Client: How does a nanobody grip a site made mostly of strands, where polar glutamines and charged side chains lie among hydrophobic ones? The target is the transcription elongation factor 1 homolog from Microsporidia.

Target sequence: MGRKKVRRAKIKKPRTILPLEKRFACPKCNQDSVVQCKVIKHQSKGYAICTVCQAQFRCEANNLTNPIDIYSEWIDECNK

Starting nanobody: EVQLVESGGGLVQAGGSLRLSCVASGIISSSSSMAWYRQPPGNERDWVATIWPEMLVYADSVKGRFTVSRDNAKNTLYLQMNSLEPEDTATYYCWDKARNIWGQGTLVTVSS

Predicted structure:
């Protein structure tokens, strides 16, 4: 049962959908909670997109990969 | 030279649906990221949705109501808009990230 806090916008009916969508800070534009990550298992790929500046990262993934793992790889790539 | 042309905008009542199209006039890589943005009257351009190639992400305000898709054979990006609200009133633009090009926009007006 997701402890979903009502989003502040004009609340008419909940549009909150998926149980646990983690959002992360963008390493390119530095905005908080704007990066979404997704694993696409049938392609064995991980994807990350910043919803503000559209910076994008793609990596290999497997059945054990979670969104946070994708984000960590992106951060590691950016920290050199 | 690639150009993007949006179409499908119009006047619709709240609760209605529209499907927008964005046709590319040249070669667009099937692996490129494309997005929809919208600019409400008198406001900044806001991101709506992105497709890359199989990753789909949506702004919270449209999630569950809007669906982005693409038909690579037709070089066309679509935005299906359902359960439209007056707040969805805006000029809608498509964007190709690789070339950083925009269409001319198509106006959507949602009346209450």

Consultant: It has to cover the hydrophobic groups while giving the polar ones partners. All structures and binding changes here are computed predictions, not laboratory observations. Numbering is sequential along each chain, with no antibody scheme. Every mutation is in the nanobody, and each step is compared with the template, the best design so far.

Client: In CDR1, Ser33 hydrogen-bonds to target Gln56. What does Ser33Lys do?

Consultant: It is predicted to be very harmful, leaving no reliable pose. Lysine is probably too long for this spot.

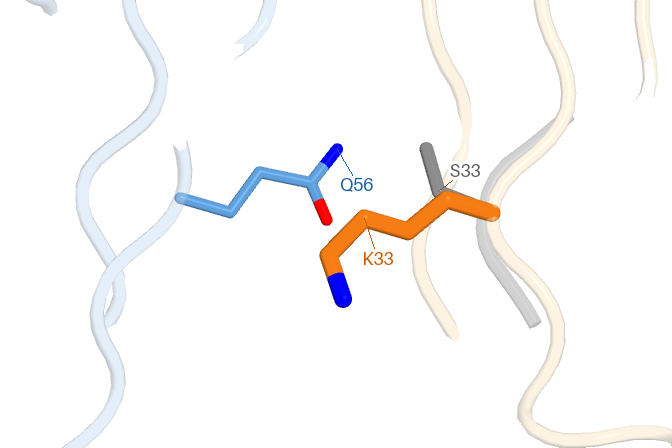
Ser33Lys beside target Gln56, with the old side chain gray, the new one orange and the target blue. Here and below, any dashes link polar atoms that lie close in one sampled model; only those that persist from model to model count as bonds in the text.

Client: What about Met34Leu, Pro53Val and Lys97Tyr together? Met34 has no steady contact, Pro53 grazes target Tyr47 and Arg58, and Lys97 rests on target Gln54 and Gln56.

Consultant: The set is predicted to be harmless but no better, so the template stays. Val53 packs against target Tyr47, Tyr97 keeps lysine's partners, and binder Glu54 shifts its packing from target Gln43 to Ile40. Individual effects could be small or could cancel.

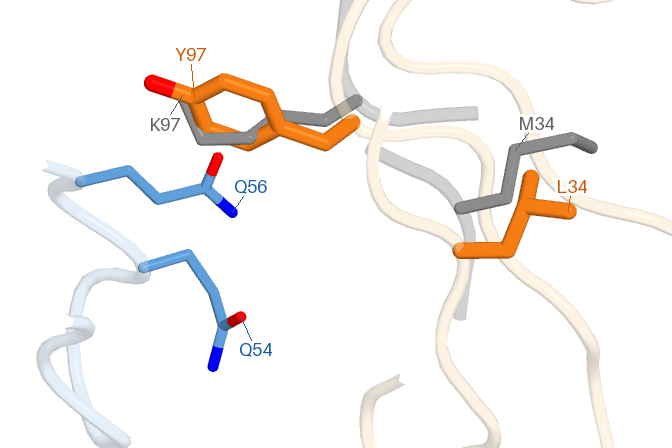
Lys97Tyr and Met34Leu, with target Gln54 and Gln56.

Client: Glu54, in CDR2, hydrogen-bonds to His42 and Gln43 in a target helix. How does Glu54Ile fare?

Consultant: It brings a large predicted loss and an uncertain pose. Isoleucine's side chain cannot form those bonds, which likely matters.

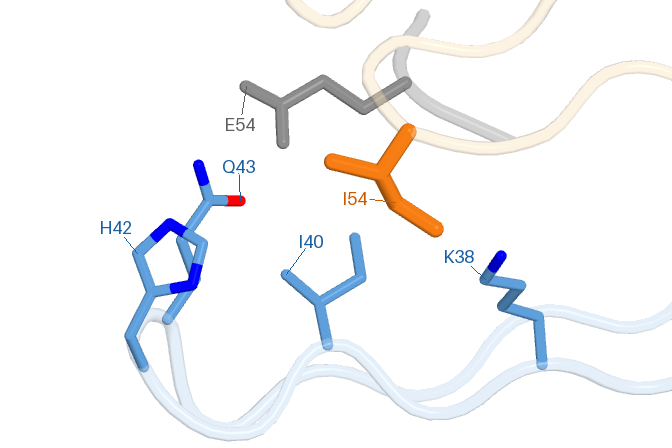
Glu54Ile with target Lys38, Ile40, His42 and Gln43.

Client: And Pro53Val alone, where the CDR2 proline only brushes target Tyr47 and Arg58?

Consultant: That is predicted to stabilize the complex greatly, and it enters the template. Val53 settles against target Tyr47, although binder Glu54 stops packing against target Gln43. The branched side chain plausibly covers the aromatic ring better.

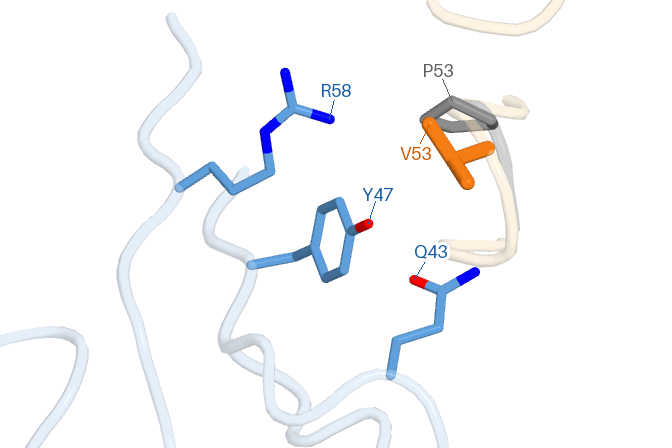
Pro53Val with target Gln43, Tyr47 and Arg58.

Client: In CDR3, Lys97 lies against target Gln54 and Gln56. What comes of Lys97Arg?

Consultant: Predicted binding is essentially unchanged, so lysine stays. Arginine still touches Gln56 and hydrogen-bonds to the backbone of Gln54, without evident benefit.

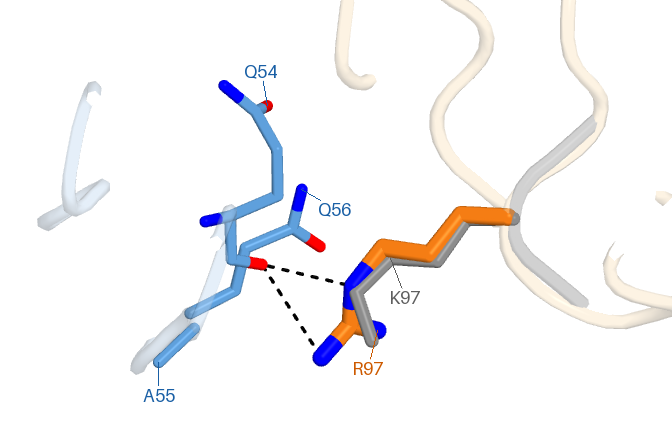
Lys97Arg with target Gln54, Ala55 and Gln56.

Client: Glu54 now touches target Ile40 while bonding to His42 and Gln43. What about Glu54His?

Consultant: The predicted loss is large. Histidine merely rests on Gln43, with the hydrogen bonds gone, suggesting that polarity alone cannot replace the carboxylate.

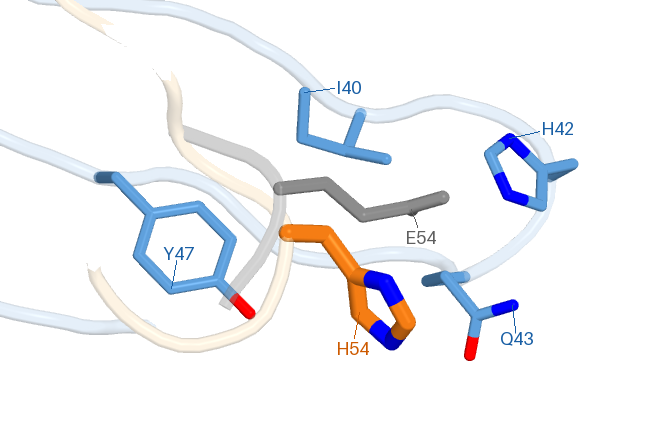
Glu54His with target Ile40, His42, Gln43 and Tyr47.

Client: This step combines Met55His, Val57Thr and Trp95Ser. On the target, Met55 covers Gln36, Cys37, Lys38, Tyr47 and Ile49, Val57 meets Gln36 and Ile49, and Trp95 meets Gln54.

Consultant: Together they are predicted to destabilize the complex severely, and no clear pose emerges. Lost hydrophobic packing is a likely cause, though no single mutation can be blamed.

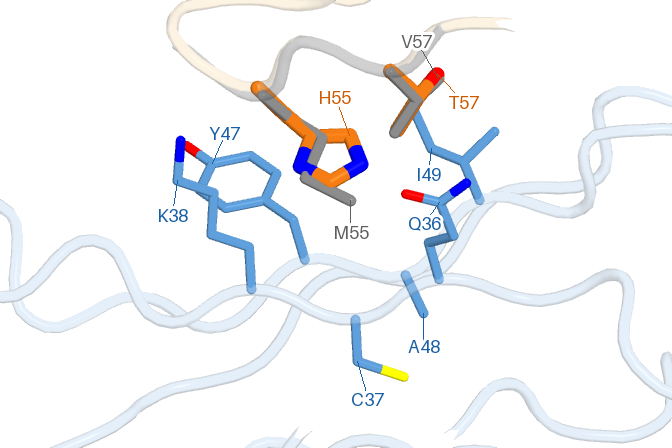
Met55His and Val57Thr with target Gln36, Lys38, Tyr47 and Ile49.

Client: What of Trp52Ile, Val53Leu and Glu54Val? Trp52 spans target Tyr47, Ile49, Gln56, Phe57 and Arg58, while Val53 meets Tyr47 and Glu54 holds the helix.

Consultant: They are predicted to be very harmful, with no dependable placement. Losing a broad ring and the helix bonds at once may be responsible.

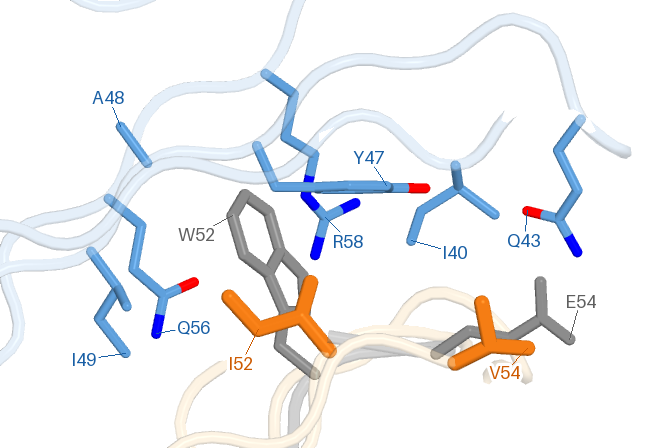
Trp52Ile and Glu54Val with target Gln43, Tyr47, Ile49, Gln56 and Arg58.

Client: Thr50, in CDR2, hydrogen-bonds to target Gln54. What happens with Thr50Tyr?

Consultant: A large predicted loss follows, and the pose is unresolved. Tyrosine keeps a hydroxyl but probably holds it too far out, on too bulky a ring.

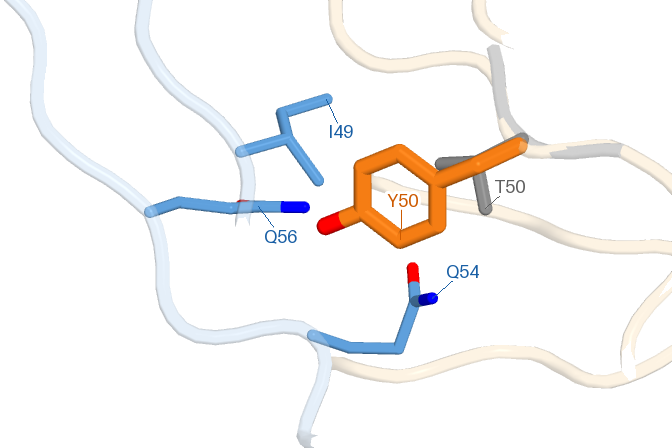
Thr50Tyr with target Ile49, Gln54 and Gln56.

Client: And Met55Glu, where methionine lies across the target strands bearing Lys38, Tyr47 and Ile49?

Consultant: It is predicted to be strongly destabilizing, with no convincing pose. Despite the nearby lysine, burying a charge in this patch is probably costly.

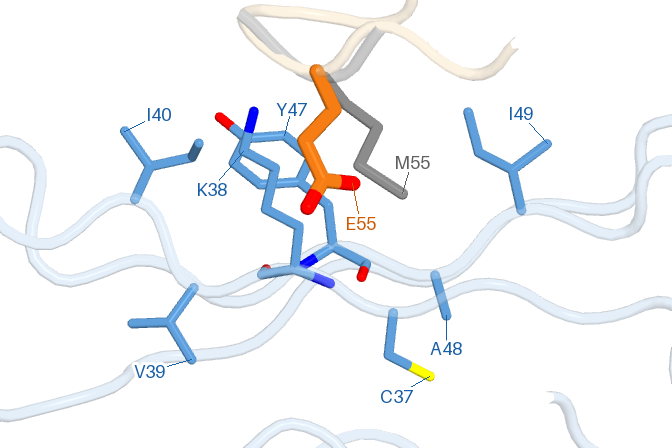
Met55Glu with target Cys37, Lys38, Tyr47 and Ile49.

Client: How about Ser33Tyr, Glu54Lys and Tyr58Leu? Ser33 bonds to target Gln56, Glu54 bonds to the helix, and Tyr58 skims target Gln36.

Consultant: The combination is predicted to be very harmful and cannot be placed reliably. Crowding at position 33 or charge reversal at 54 could contribute, but this step cannot separate the mutations.

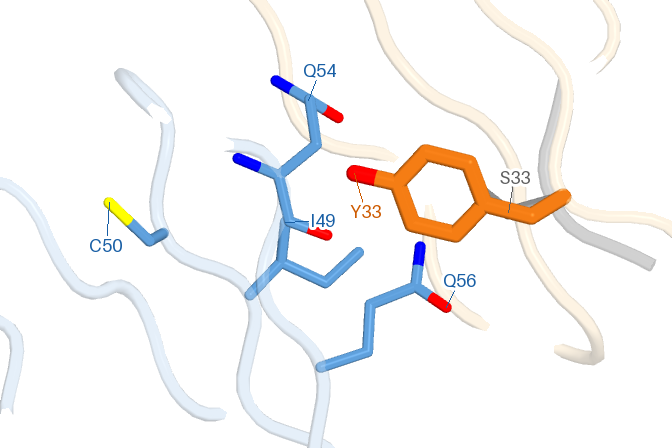
Ser33Tyr with target Ile49, Cys50, Gln54 and Gln56.

Client: What does Lys97Tyr do by itself, given lysine's contact with target Gln54 and Gln56?

Consultant: It gives a predicted loss. Tyrosine touches the same residues, so the contacts do not explain why. This cost may have helped mask Pro53Val in the second step.

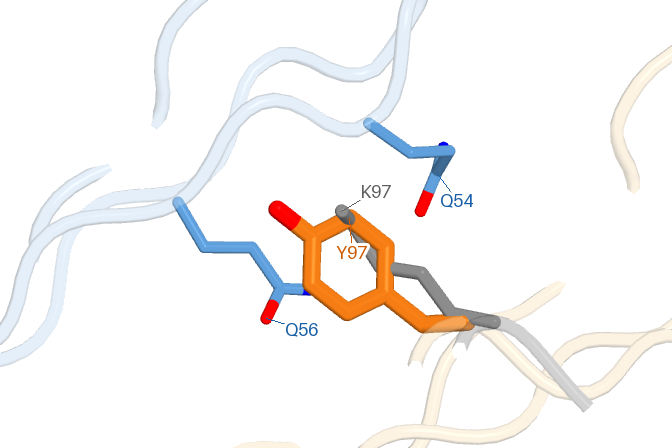
Lys97Tyr with target Gln54 and Gln56.

Client: Leu56, in CDR2, has no lasting contact with the target. What about Leu56Ile?

Consultant: It is predicted to be helpful and joins Val53 in the template. The backbone of Ile56 hydrogen-bonds to target Lys38. Branching nearer the main chain may favor a conformation that presents this bond.

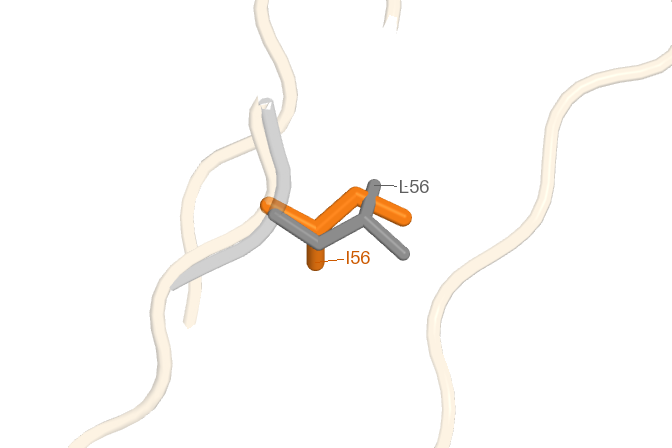
Leu56Ile, with no target residue close enough to draw.

Client: And Trp52Ser, at the ring stretching from target Tyr47 and Ile49 to Arg58?

Consultant: The complex is predicted to be greatly destabilized, with no settled pose. Serine presumably leaves too much of that surface uncovered.

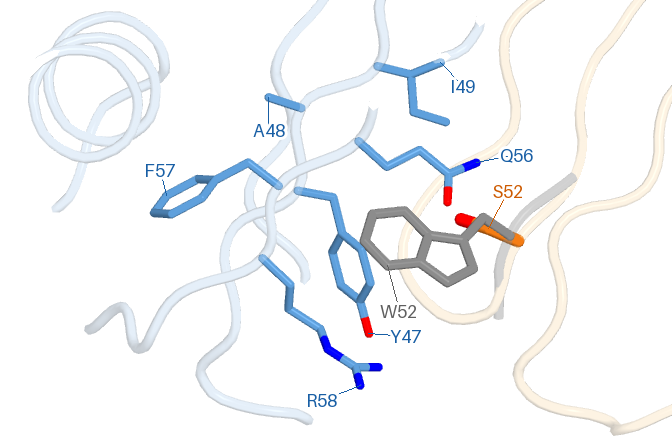
Trp52Ser with target Tyr47, Ile49, Gln56, Phe57 and Arg58.

Client: Val57 sits against target Gln36 and Ile49. How does Val57Tyr do?

Consultant: It shows a large predicted loss and no trustworthy pose. A space suited to valine may not admit an aromatic ring.

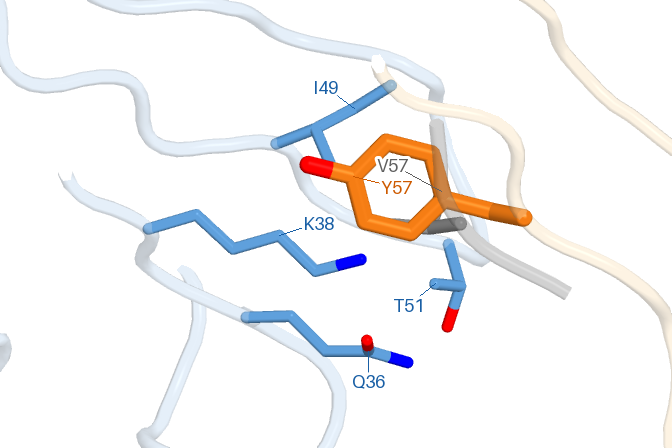
Val57Tyr with target Gln36, Lys38, Ile49 and Thr51.

Client: What about Lys97Pro, again replacing the lysine on target Gln54 and Gln56?

Consultant: That is predicted to be very harmful. Proline makes no steady contact, probably lacking the reach, and it may also distort CDR3.

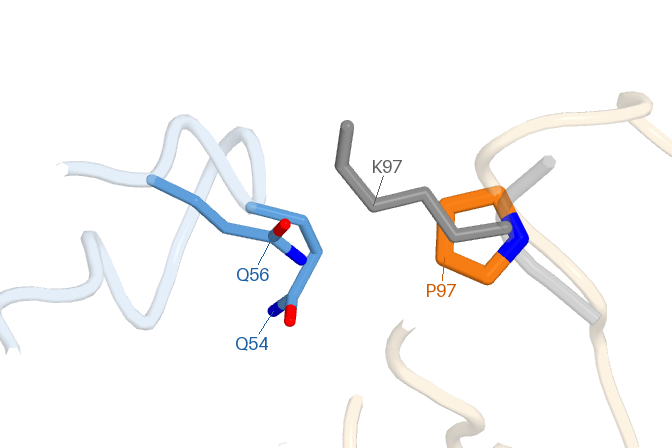
Lys97Pro with target Gln54 and Gln56.

Client: Take Ser31Asp, Lys97Arg and Asn100Asp together. Lys97 touches those same glutamines, while Ser31 in CDR1 and Asn100 in CDR3 have no steady target partner.

Consultant: They give a predicted gain, and all enter the template. Asp31 forms a salt bridge with target Arg58, Arg97 bonds to the backbone of target Gln54 and touches Gln56, and Asp100 still lacks a partner. Since Lys97Arg was neutral earlier, the salt bridge is a plausible explanation, but no step isolates it.

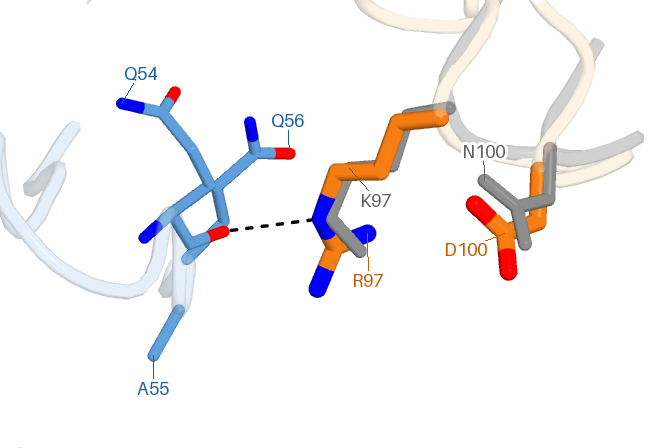
Lys97Arg and Asn100Asp, with target Gln54, Ala55 and Gln56.

Client: And Ser33Asn, at the serine bonded to target Gln56?

Consultant: The predicted loss is large, so serine stays. Asparagine keeps a bond to Gln56, and binder Met55 gains contact with target Ala48, so the contacts leave the loss unexplained. As with lysine and tyrosine here, size may be the trouble.

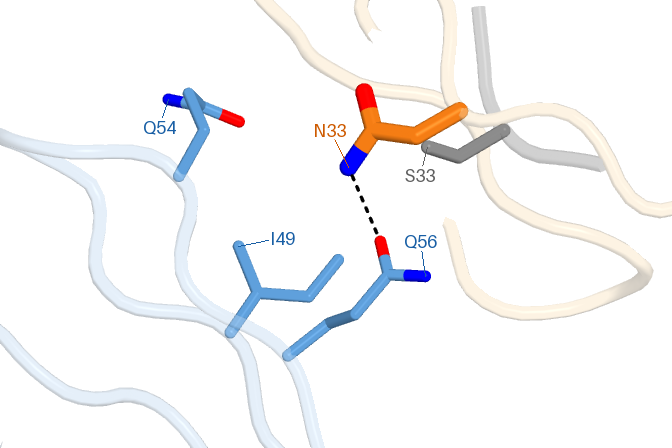
Ser33Asn with target Ile49, Gln54 and Gln56.

Client: Which design comes out best overall?

Consultant: The one carrying Ser31Asp, Pro53Val, Leu56Ile, Lys97Arg and Asn100Asp. It shows a large predicted gain over the start, with a confidently modelled interface.

Final nanobody: EVQLVESGGGLVQAGGSLRLSCVASGIISSDSSMAWYRQPPGNERDWVATIWVEMIVYADSVKGRFTVSRDNAKNTLYLQMNSLEPEDTATYYCWDRARDIWGQGTLVTVSS

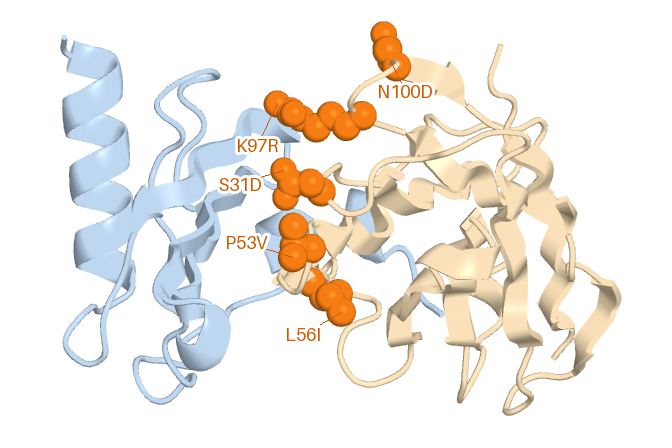
The final complex, with the target pale blue, the binder pale orange and side chains that differ from the start as orange spheres.

Client: So what does this target want from a binder?

Consultant: The predictions favor a hydrophobic CDR2 over target Tyr47 and Ile49: a broad aromatic at 52, compact valines at 53 and 57, and methionine at 55, with Ile56 offering its backbone to target Lys38.

Around that core, they favor Glu54 for target His42 and Gln43, small hydroxyl residues at 33 and 50 for target Gln56 and Gln54, and lysine or arginine at 97. An acid at 31 facing target Arg58 may help. Trp95 also covers target Gln54, and framework Trp47, Asp60 and Lys63 meet target Thr51, Arg23 and Glu21 respectively, though their individual worth is untested.

They disfavor extra bulk at 33, 50 or 57, a small residue at 52, replacing the carboxylate at 54, an acid at 55, and tyrosine or proline at 97.